# Designing a minibinder for a MarR-type protein

The target is an HTH marR-type domain-containing protein from Lactobacillaceae.

Target sequence: MEKLTYFKTEIDPALVTLASQLASGDEFEKTWISSRLADPELAAIVDQLSIINMHTLRAIAVHHLINGVALAEKLGVTRGTISKSTKKLLQLALIQQEKHPDNQKEIHYRLTPAGTAINAQHQALDTYLNQQAQQVVSQFSETDLHNIASFLAKMGQIRKRH

Starting binder sequence: NARIDRLRRRITRMVRAQIGEFGNWWDVALAALALALLNAAASSDDDDERERLARQARKLLRALLGDDFDDDDDDDDRRR

Structure prediction before any mutation:
């Protein structure tokens, strides 16, 4: 079988299938987190959260006295994305806003107890997924992994330059 | 074409910023796959294939950014 034909019939469809499975991955993550929360009200709230909402929550937990501009920079998204994300987290009572004591125009955020509980399960999920990834990786030789990395990098370079 | 290029820039910026913040590879891999699909769509000369690839990328983007990601975040340069 010609190699380009093999790519089009075997590799490309596998990439599409993987992409479709990853698109369902937020449902897996939400189910994993919500099933580990004793409070069913918190579990229902998890279902409403996007991945950027979860990362916003984590960034607030890590970076105390952080404002929206700094959140956008750290997460690599626009201020509009952060404005929508923090608004949703506020409405769900997962974060609180406070005015900065030295600058009353500056608003910063901190987690509520509910936000802390959800964030803790999100961090536990990260640990679980890394363990699962290690089990998958261990099934491949070092040469296999190098070839996979090389193939993905080379395919990515086709469109990078004009 | 311009919409796809804007989405590519947004996702590229997000991936670069968040690689160091993630404790797991899964969310980074999802963002990288969305970017790969957008790149494939941008270079396709078949309108049906381009639309299919963009639809699949948008599905991943909704999971990443929420259902209304496309309406607000392309406006960071709207008033220059």
């Amino acid at each position: 079988m010609e190699k380009l034909t093999y790519f089009k019939t075997e590799i490309d469809p596998a990439l599409v299938t993987l992409a479709s499975q990853l698109a369902s991955g937020d449902e897996f993550e939400k189910t994993w987190i919500s099933s580990r929360l004793a409070d069913p009200e918190l579990a229902a709230i998890v279902d409403q959260l996007s991945i950027i909402n979860m990362h916003t929550l984590r960034a607030i937990a890590v970076h105390h006295l952080i404002n929206g501009v700094a959140l956008a920079e750290k997460l690599g998204v626009t201020r509009g994305t952060i404005s929508k994300s923090t608004k949703k987290l506020l409405q769900l009572a997962l974060i609180q806003q406070e005015k900065h004591p030295d600058n009353q125009k500056e608003i910063h955020y901190r987690l509520t107890p509910a936000g802390t509980a959800i964030n803790a399960q999100h961090q536990a999920l990260d640990t679980y997924l890394n363990q699962q990834a290690q089990q998958v990786v261990s099934q491949f030789s070092e040469t296999d992994l190098h070839n996979i990395a090389s193939f993905l990098a080379k395919m990515g370079q086709i469109r990078k330059r004009h | 074409n311009a919409r796809i290029d804007r989405l590519r820039r947004r996702i590229t910026r997000m991936v670069r910023a968040q690689i160091g913040e993630f404790g797991n590879w899964w969310d980074v891999a999802l963002a990288a796959l969305a970017l790969a699909l957008l790149n494939a769509a941008a270079s396709s000369d078949d309108d049906d294939e381009r639309e299919r690839l963009a639809r699949q990328a948008r599905k991943l983007l909704r999971a990443l950014l929420g259902d209304d990601f496309d309406d607000d975040d392309d406006d960071d340069d709207r008033r220059r």

All structures and binding effects described here are predicted by computation, not measured.

## Around the target's His55 and Gly76

What does I19M+F22Y+W26R do to the starting binder? The modelled interface improves, and this mutant becomes the current lead. In helix 2, Phe22 rests only against the target's His55, whereas Tyr22 also reaches Arg58, Ala59 and Leu75 and hydrogen-bonds to His63, as suits a ring tipped with a hydroxyl. In helix 3, Arg26 trades tryptophan's contact with target Leu22 for Phe28 and a hydrogen bond to the Gly25 backbone. Binder residue 19 has no lasting contact either way. Tyrosine is a plausible contributor, but its effect is not isolated.

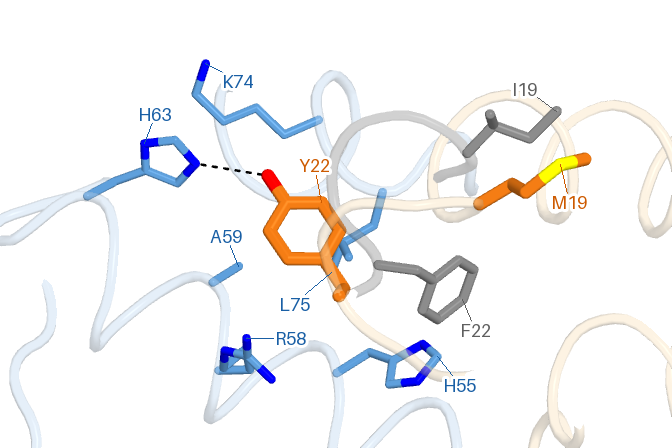
F22Y and I19M, with old side chains gray and new ones orange, beside target residues in blue, including His55, His63 and Leu75. Each close-up shows one of several predicted models, with close polar atoms joined by dashes; the text goes by what most predictions agree on, which may be fewer bonds.

How does the lead respond to M14S+S43D+L64A? Its modelled interface deteriorates sharply, leaving no reliable placement on the target. In the lead, Met14 in helix 1 lies against target Val77, and Leu64 in helix 4 against target Ile51, while Ser43 in helix 3 is peripheral. Shortening both hydrophobic side chains probably removes useful packing.

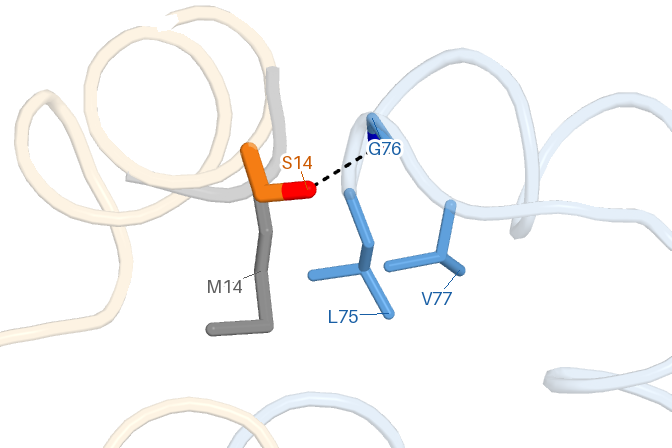
M14S near the target's Leu75, Gly76 and Val77.

What follows from M14V+G23K+R26P? The modelled interface deteriorates greatly, and no dependable complex emerges. Proline cannot supply Arg26's hydrogen bond to target Gly25 and may disturb helix 3. Lysine replaces a flexible loop glycine near target His55 and Asp126, and valine shortens the side chain facing target Val77. Any of these could matter.

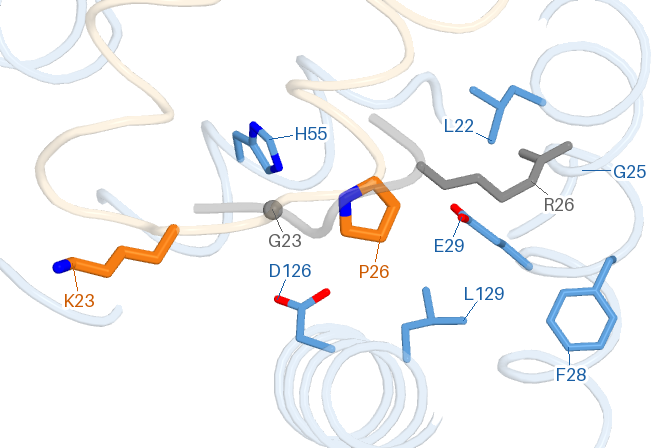
R26P and G23K with the target's Gly25, Phe28, His55 and Asp126.

How does R13Q+M14W+D27T compare with the lead? There is a large deterioration in the modelled interface. Gln13 still meets target Gly76, and Trp14 reaches target Ile51 and Ile52 but loses the backbone hydrogen bond to Gly76. In helix 3, Thr27 removes a negative charge near target Glu29 and Asp126, along with a hydrogen bond to His55. Binder Tyr22 also leaves that histidine, so the added bulk may cost more than it supplies.

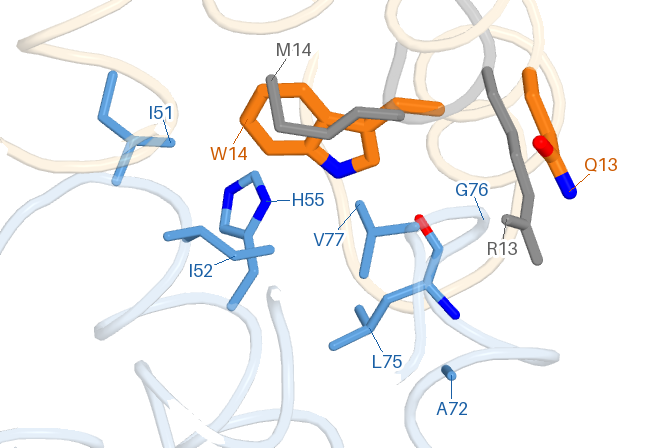
M14W and R13Q among the target's Ile51, Ile52, Gly76 and Val77.

## Toward the target's Lys84 and Asp126

What happens with A17G+L64I+D68H? The modelled interface deteriorates markedly. In the binder's loops, Gly17 gives up alanine's packing against target Leu75, and His68 loses aspartate's salt bridge to target Lys84. Ile64 keeps its backbone bond to target Ile52 but no longer rests on Ile51, suggesting that side-chain shape matters there.

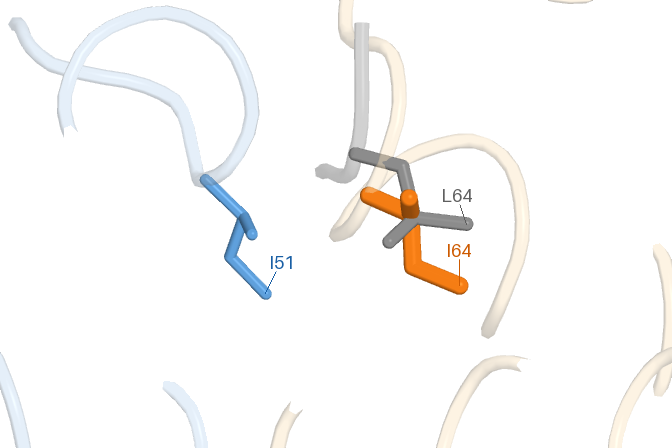
L64I next to the target's Ile51.

And with A17G+N24I+D72S? Here too the modelled interface deteriorates steeply. In the loop before helix 3, Ile24 adds packing against target His122 and Leu125 but cannot reproduce asparagine's hydrogen bond to Asp126. Ser72, in the binder's tail, forfeits a salt bridge to target Lys84, and Gly17 draws back from target Leu75. The extra hydrophobic contact apparently fails to repay the losses.

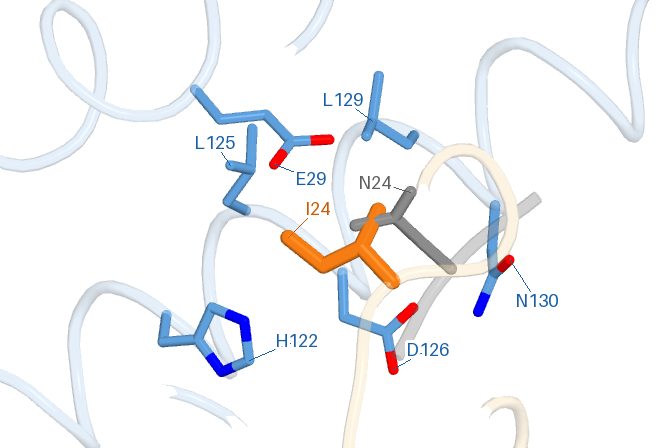
N24I beside the target's His122, Leu125, Asp126 and Leu129.

What is the effect of R10G+A63L+D72N? The modelled interface deteriorates. Leu63 in helix 4 retains alanine's contacts with target Asp26 and Ile51, while neutral Asn72 loses the salt bridge to target Lys84. Binder Arg10 hardly reaches the target, though glycine there could loosen helix 1.

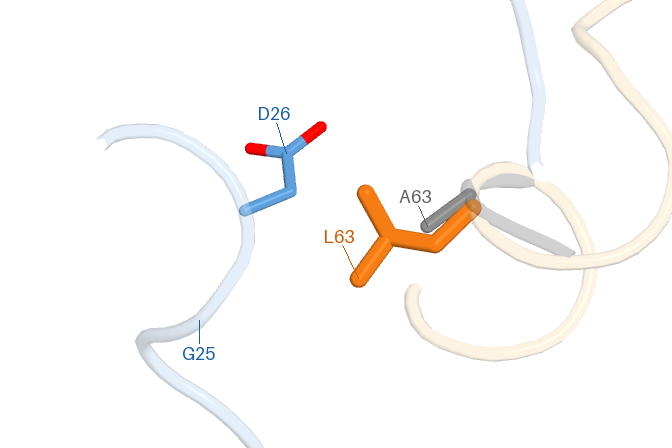
A63L beside the target's Gly25 and Asp26.

How does Y22M+N24I+D73L fare? The modelled interface deteriorates severely, and the binder's position becomes uncertain. Methionine lacks the ring and hydroxyl that Tyr22 presents to target His55 and His63, and isoleucine lacks the amide that Asn24 offers target Asp126. These seem likelier causes than replacing Asp73, a tail residue with no persistent contact in the lead.

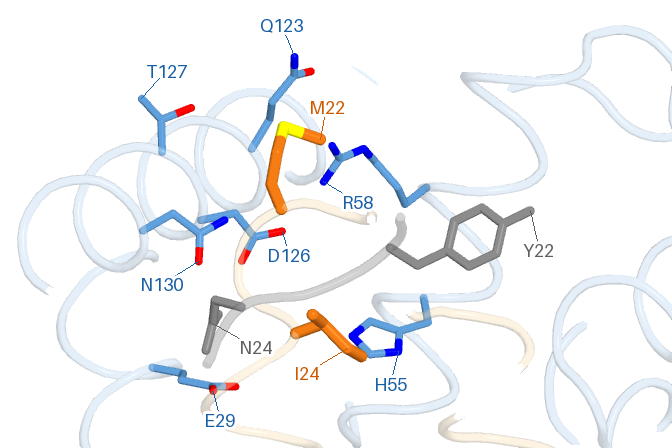
Y22M and N24I, overlaid on the lead's pose, near the target's His55, Arg58 and Asp126.

## Around the target's Glu29, Ile51 and His55

What comes of A17G+D27A+L64A? A large deterioration of the modelled interface follows, with no trustworthy bound arrangement. Each substitution trims a side chain that meets the target: Ala17 at Leu75, Asp27 at His55 and Leu64 at Ile51. Any relief of charge repulsion at binder position 27 seems insufficient to compensate.

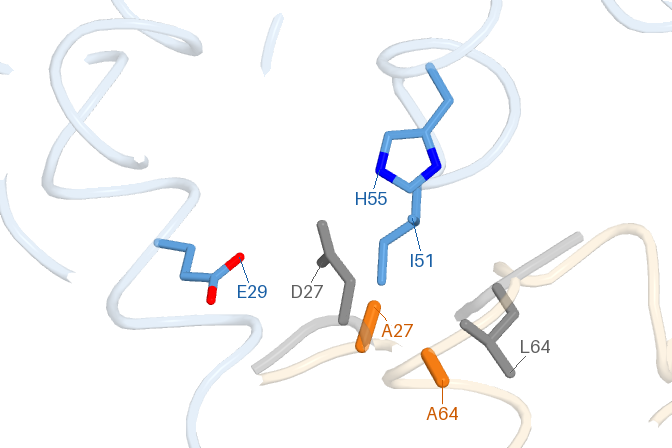
D27A and L64A with the target's Glu29, Ile51 and His55.

Which way does R13E+N24Y+R26H move the prediction? The modelled interface deteriorates substantially. Tyr24 reaches target His55 and His122 but drops the hydrogen bond to Asp126, and binder Tyr22 loses His55, perhaps through competition between the rings. His26 hydrogen-bonds to target Glu29 in place of Gly25, while Glu13 only grazes target Gly76.

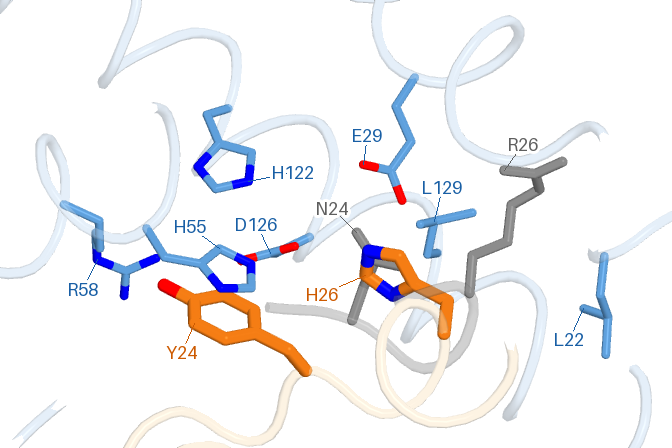
R26H and N24Y among the target's Glu29, His55, His122 and Asp126.

What about A29I+A63Y+D73S? This mutant's modelled interface deteriorates. Tyr63 gains packing against target Lys30 and Ile51 and a hydrogen bond to Glu29. Ile29 in helix 3 meets target Leu22 as alanine does, and binder residue 73 stays unengaged. The cost may lie elsewhere, since Asp27 loses its packing against target His55 and Asp72 its salt bridge to target Lys84.

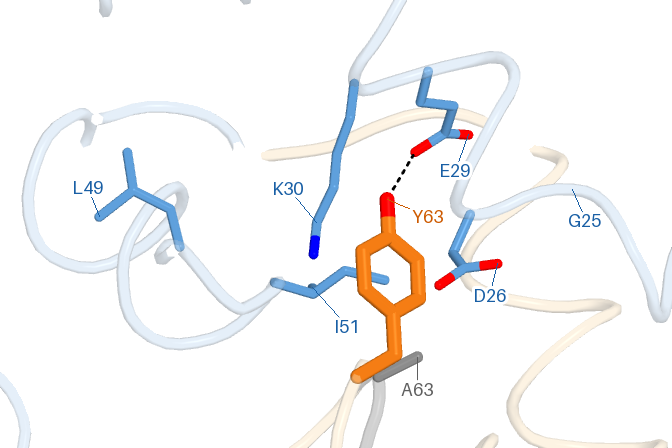
A63Y beside the target's Asp26, Glu29, Lys30 and Ile51.

How does S43A+K59E+L64A turn out? The modelled interface deteriorates by a wide margin. Reversing the charge at position 59 in helix 4 removes a hydrogen bond to the target's Ala23 backbone, which fits glutamate's inability to donate one. Ala64 loses its packing against target Ile51, and its backbone bond shifts from Ile52 to Ile51, hinting that the helix slips. Ala43 gives up only a faint contact.

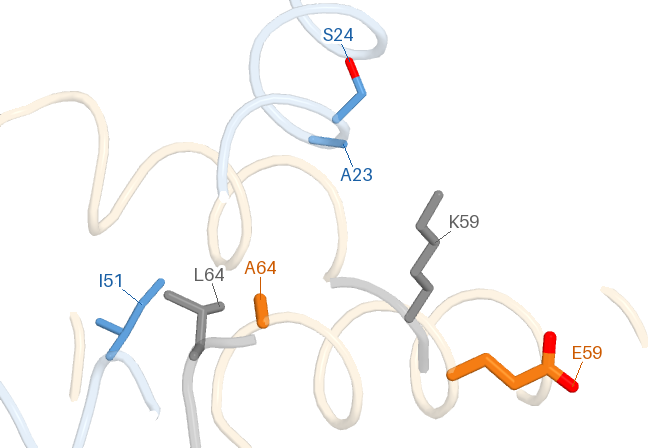
L64A and K59E near the target's Ala23, Ser24 and Ile51.

What does R13L+E21D+Y22I bring? It brings a steep deterioration in the modelled interface. Ile22 still touches target His55 and Leu75 but loses Arg58, Ala59 and the hydrogen bond to His63. Leu13 and, in helix 2, Asp21 merely brush the target. Hydrophobicity alone appears insufficient at binder position 22.

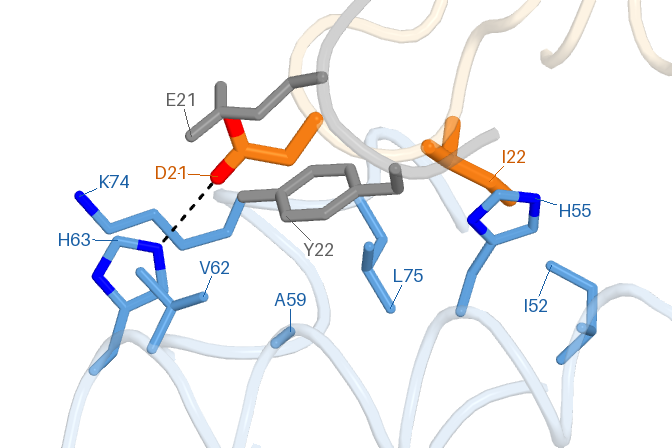
Y22I and E21D with the target's His55, Ala59, His63 and Leu75.

What results from L30R+S43A+A63L? The modelled interface improves, making this mutant the current lead. In helix 3, Leu30 simply lies against target Leu22 and Gly25. Arg30 keeps the Leu22 packing, hydrogen-bonds to both residues' backbones and forms a salt bridge with target Glu29. Its long stem and charged tip suit a hydrophobic patch bordered by an acid. Leu63 meets target Gly25 and Asp26, Ala43 makes no lasting contact, and binder Arg26 releases target Gly25 and Phe28. Since S43A and A63L also occur in poorer mutants, L30R is the likeliest contributor, though it is never tested alone.

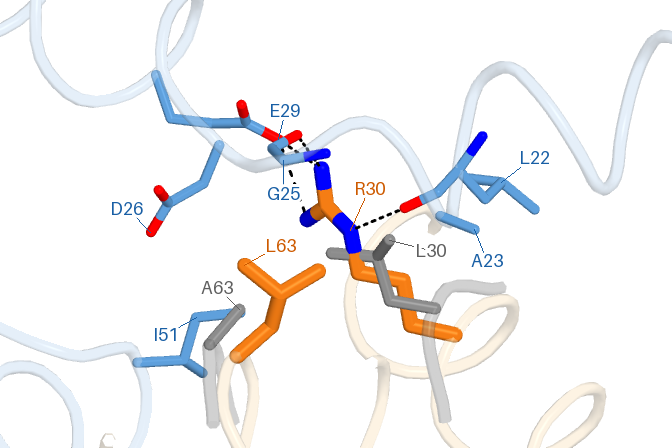
L30R and A63L among the target's Leu22, Gly25, Asp26 and Glu29.

## Binder helix 2 and its flanking loops

How does this lead take Y22E+G23V+R30P? The modelled interface deteriorates drastically, with no convincing placement. Glutamate removes the ring facing target His55 and Leu75, and valine may strain the binder's loop. Proline removes Arg30's salt bridge to target Glu29 and could kink helix 3.

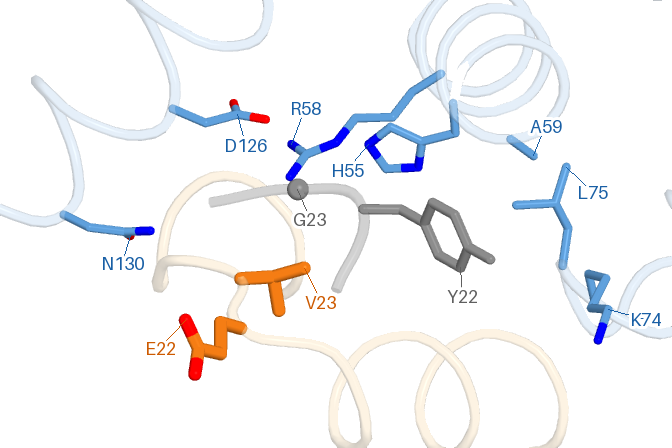
Y22E and G23V, superimposed on the lead's pose, near the target's His55, Arg58 and Leu75.

What happens with I11P+A17G+D47P? The modelled interface improves, and the mutant takes over as the current lead. Positions 11 in helix 1 and 47 in helix 4 have no stable target contact before or after, and Gly17 loses its packing against target Leu75. Nearby, Met19 gains target His55 and Tyr22 adds packing against target His63 and Lys74, although Gln18 loses hydrogen bonds to target His55 and Leu75. Helix 2 may settle differently, but the contacts do not clearly explain the gain. A17G, also present in poorer mutants, is evidently tolerated in this combination.

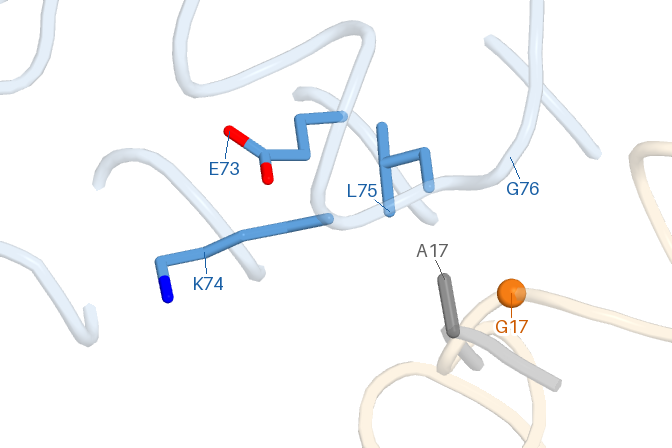
A17G beside the target's Glu73, Lys74, Leu75 and Gly76.

How does R13M+Y22K+N24K compare? The modelled interface deteriorates heavily, and no bound position can be assigned with confidence. In the lead, Arg13 lies against target Gly76 and Val77, Tyr22 spreads across the target's His55 patch, and Asn24 hydrogen-bonds to target Asp126. Lysine probably mimics neither the ring nor the short amide, and at position 22 it may be repelled by target Arg58 and Lys74.

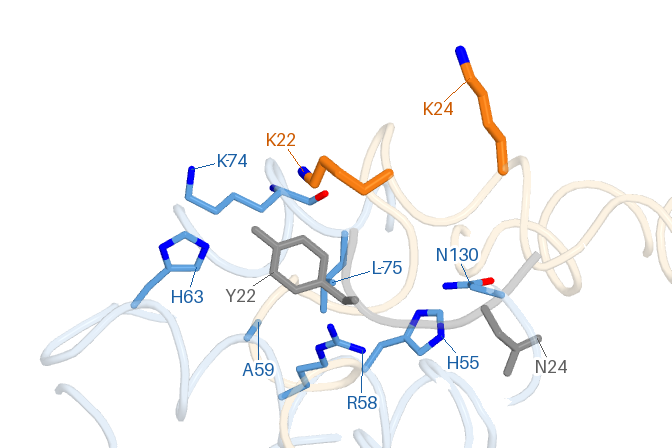
Y22K and N24K, placed on the lead's pose, near the target's His55, Arg58, His63 and Lys74.

## The whole interface

The best design carries I11P+A17G+I19M+F22Y+W26R+L30R+S43A+D47P+A63L. Its interface is confidently predicted and, in the model, greatly improved over the start.

Final binder sequence: NARIDRLRRRPTRMVRGQMGEYGNWRDVARAALALALLNAAAASDDPDERERLARQARKLLRLLLGDDFDDDDDDDDRRR

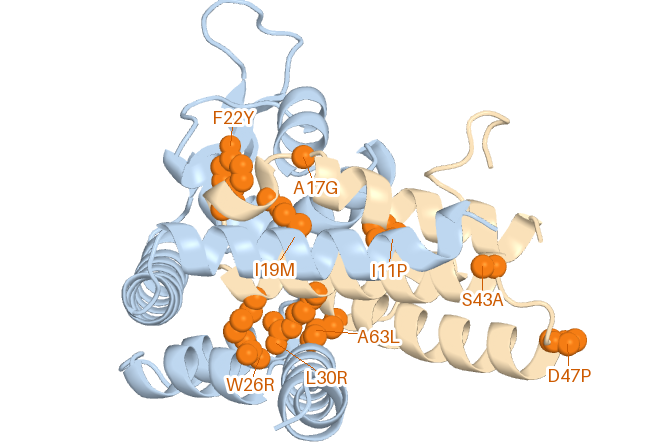
The final complex, with the target pale blue, the binder pale orange and side chains that differ from the start as orange spheres.

Because substitutions always come in groups, the preference at each position is an inference. The predictions favor tyrosine at binder position 22, with its ring against the target's His55 and Leu75 patch and a hydrogen bond to His63. They favor arginines at 26 and 30, which combine packing against target Leu22 with salt bridges to Glu29, and leucines at 63 and 64 against target Ile51.

They also favor keeping the binder's Met14 beside target Gly76, Asn24 and Asp27 as short hydrogen-bonding partners for target Asp126 and His55 respectively, and an acid at 72 for target Lys84. Binder Trp25, never varied, covers target Leu22, Leu129 and Ala133.

The predictions disfavor mutants that remove the ring at 22, replace Met14 or Leu64, or exchange those short polar partners for other side chains, even when new packing appears. Proline is tolerated at binder positions 11 and 47, away from the contacts, but appears best avoided at 26 and 30, where helix 3 meets the target.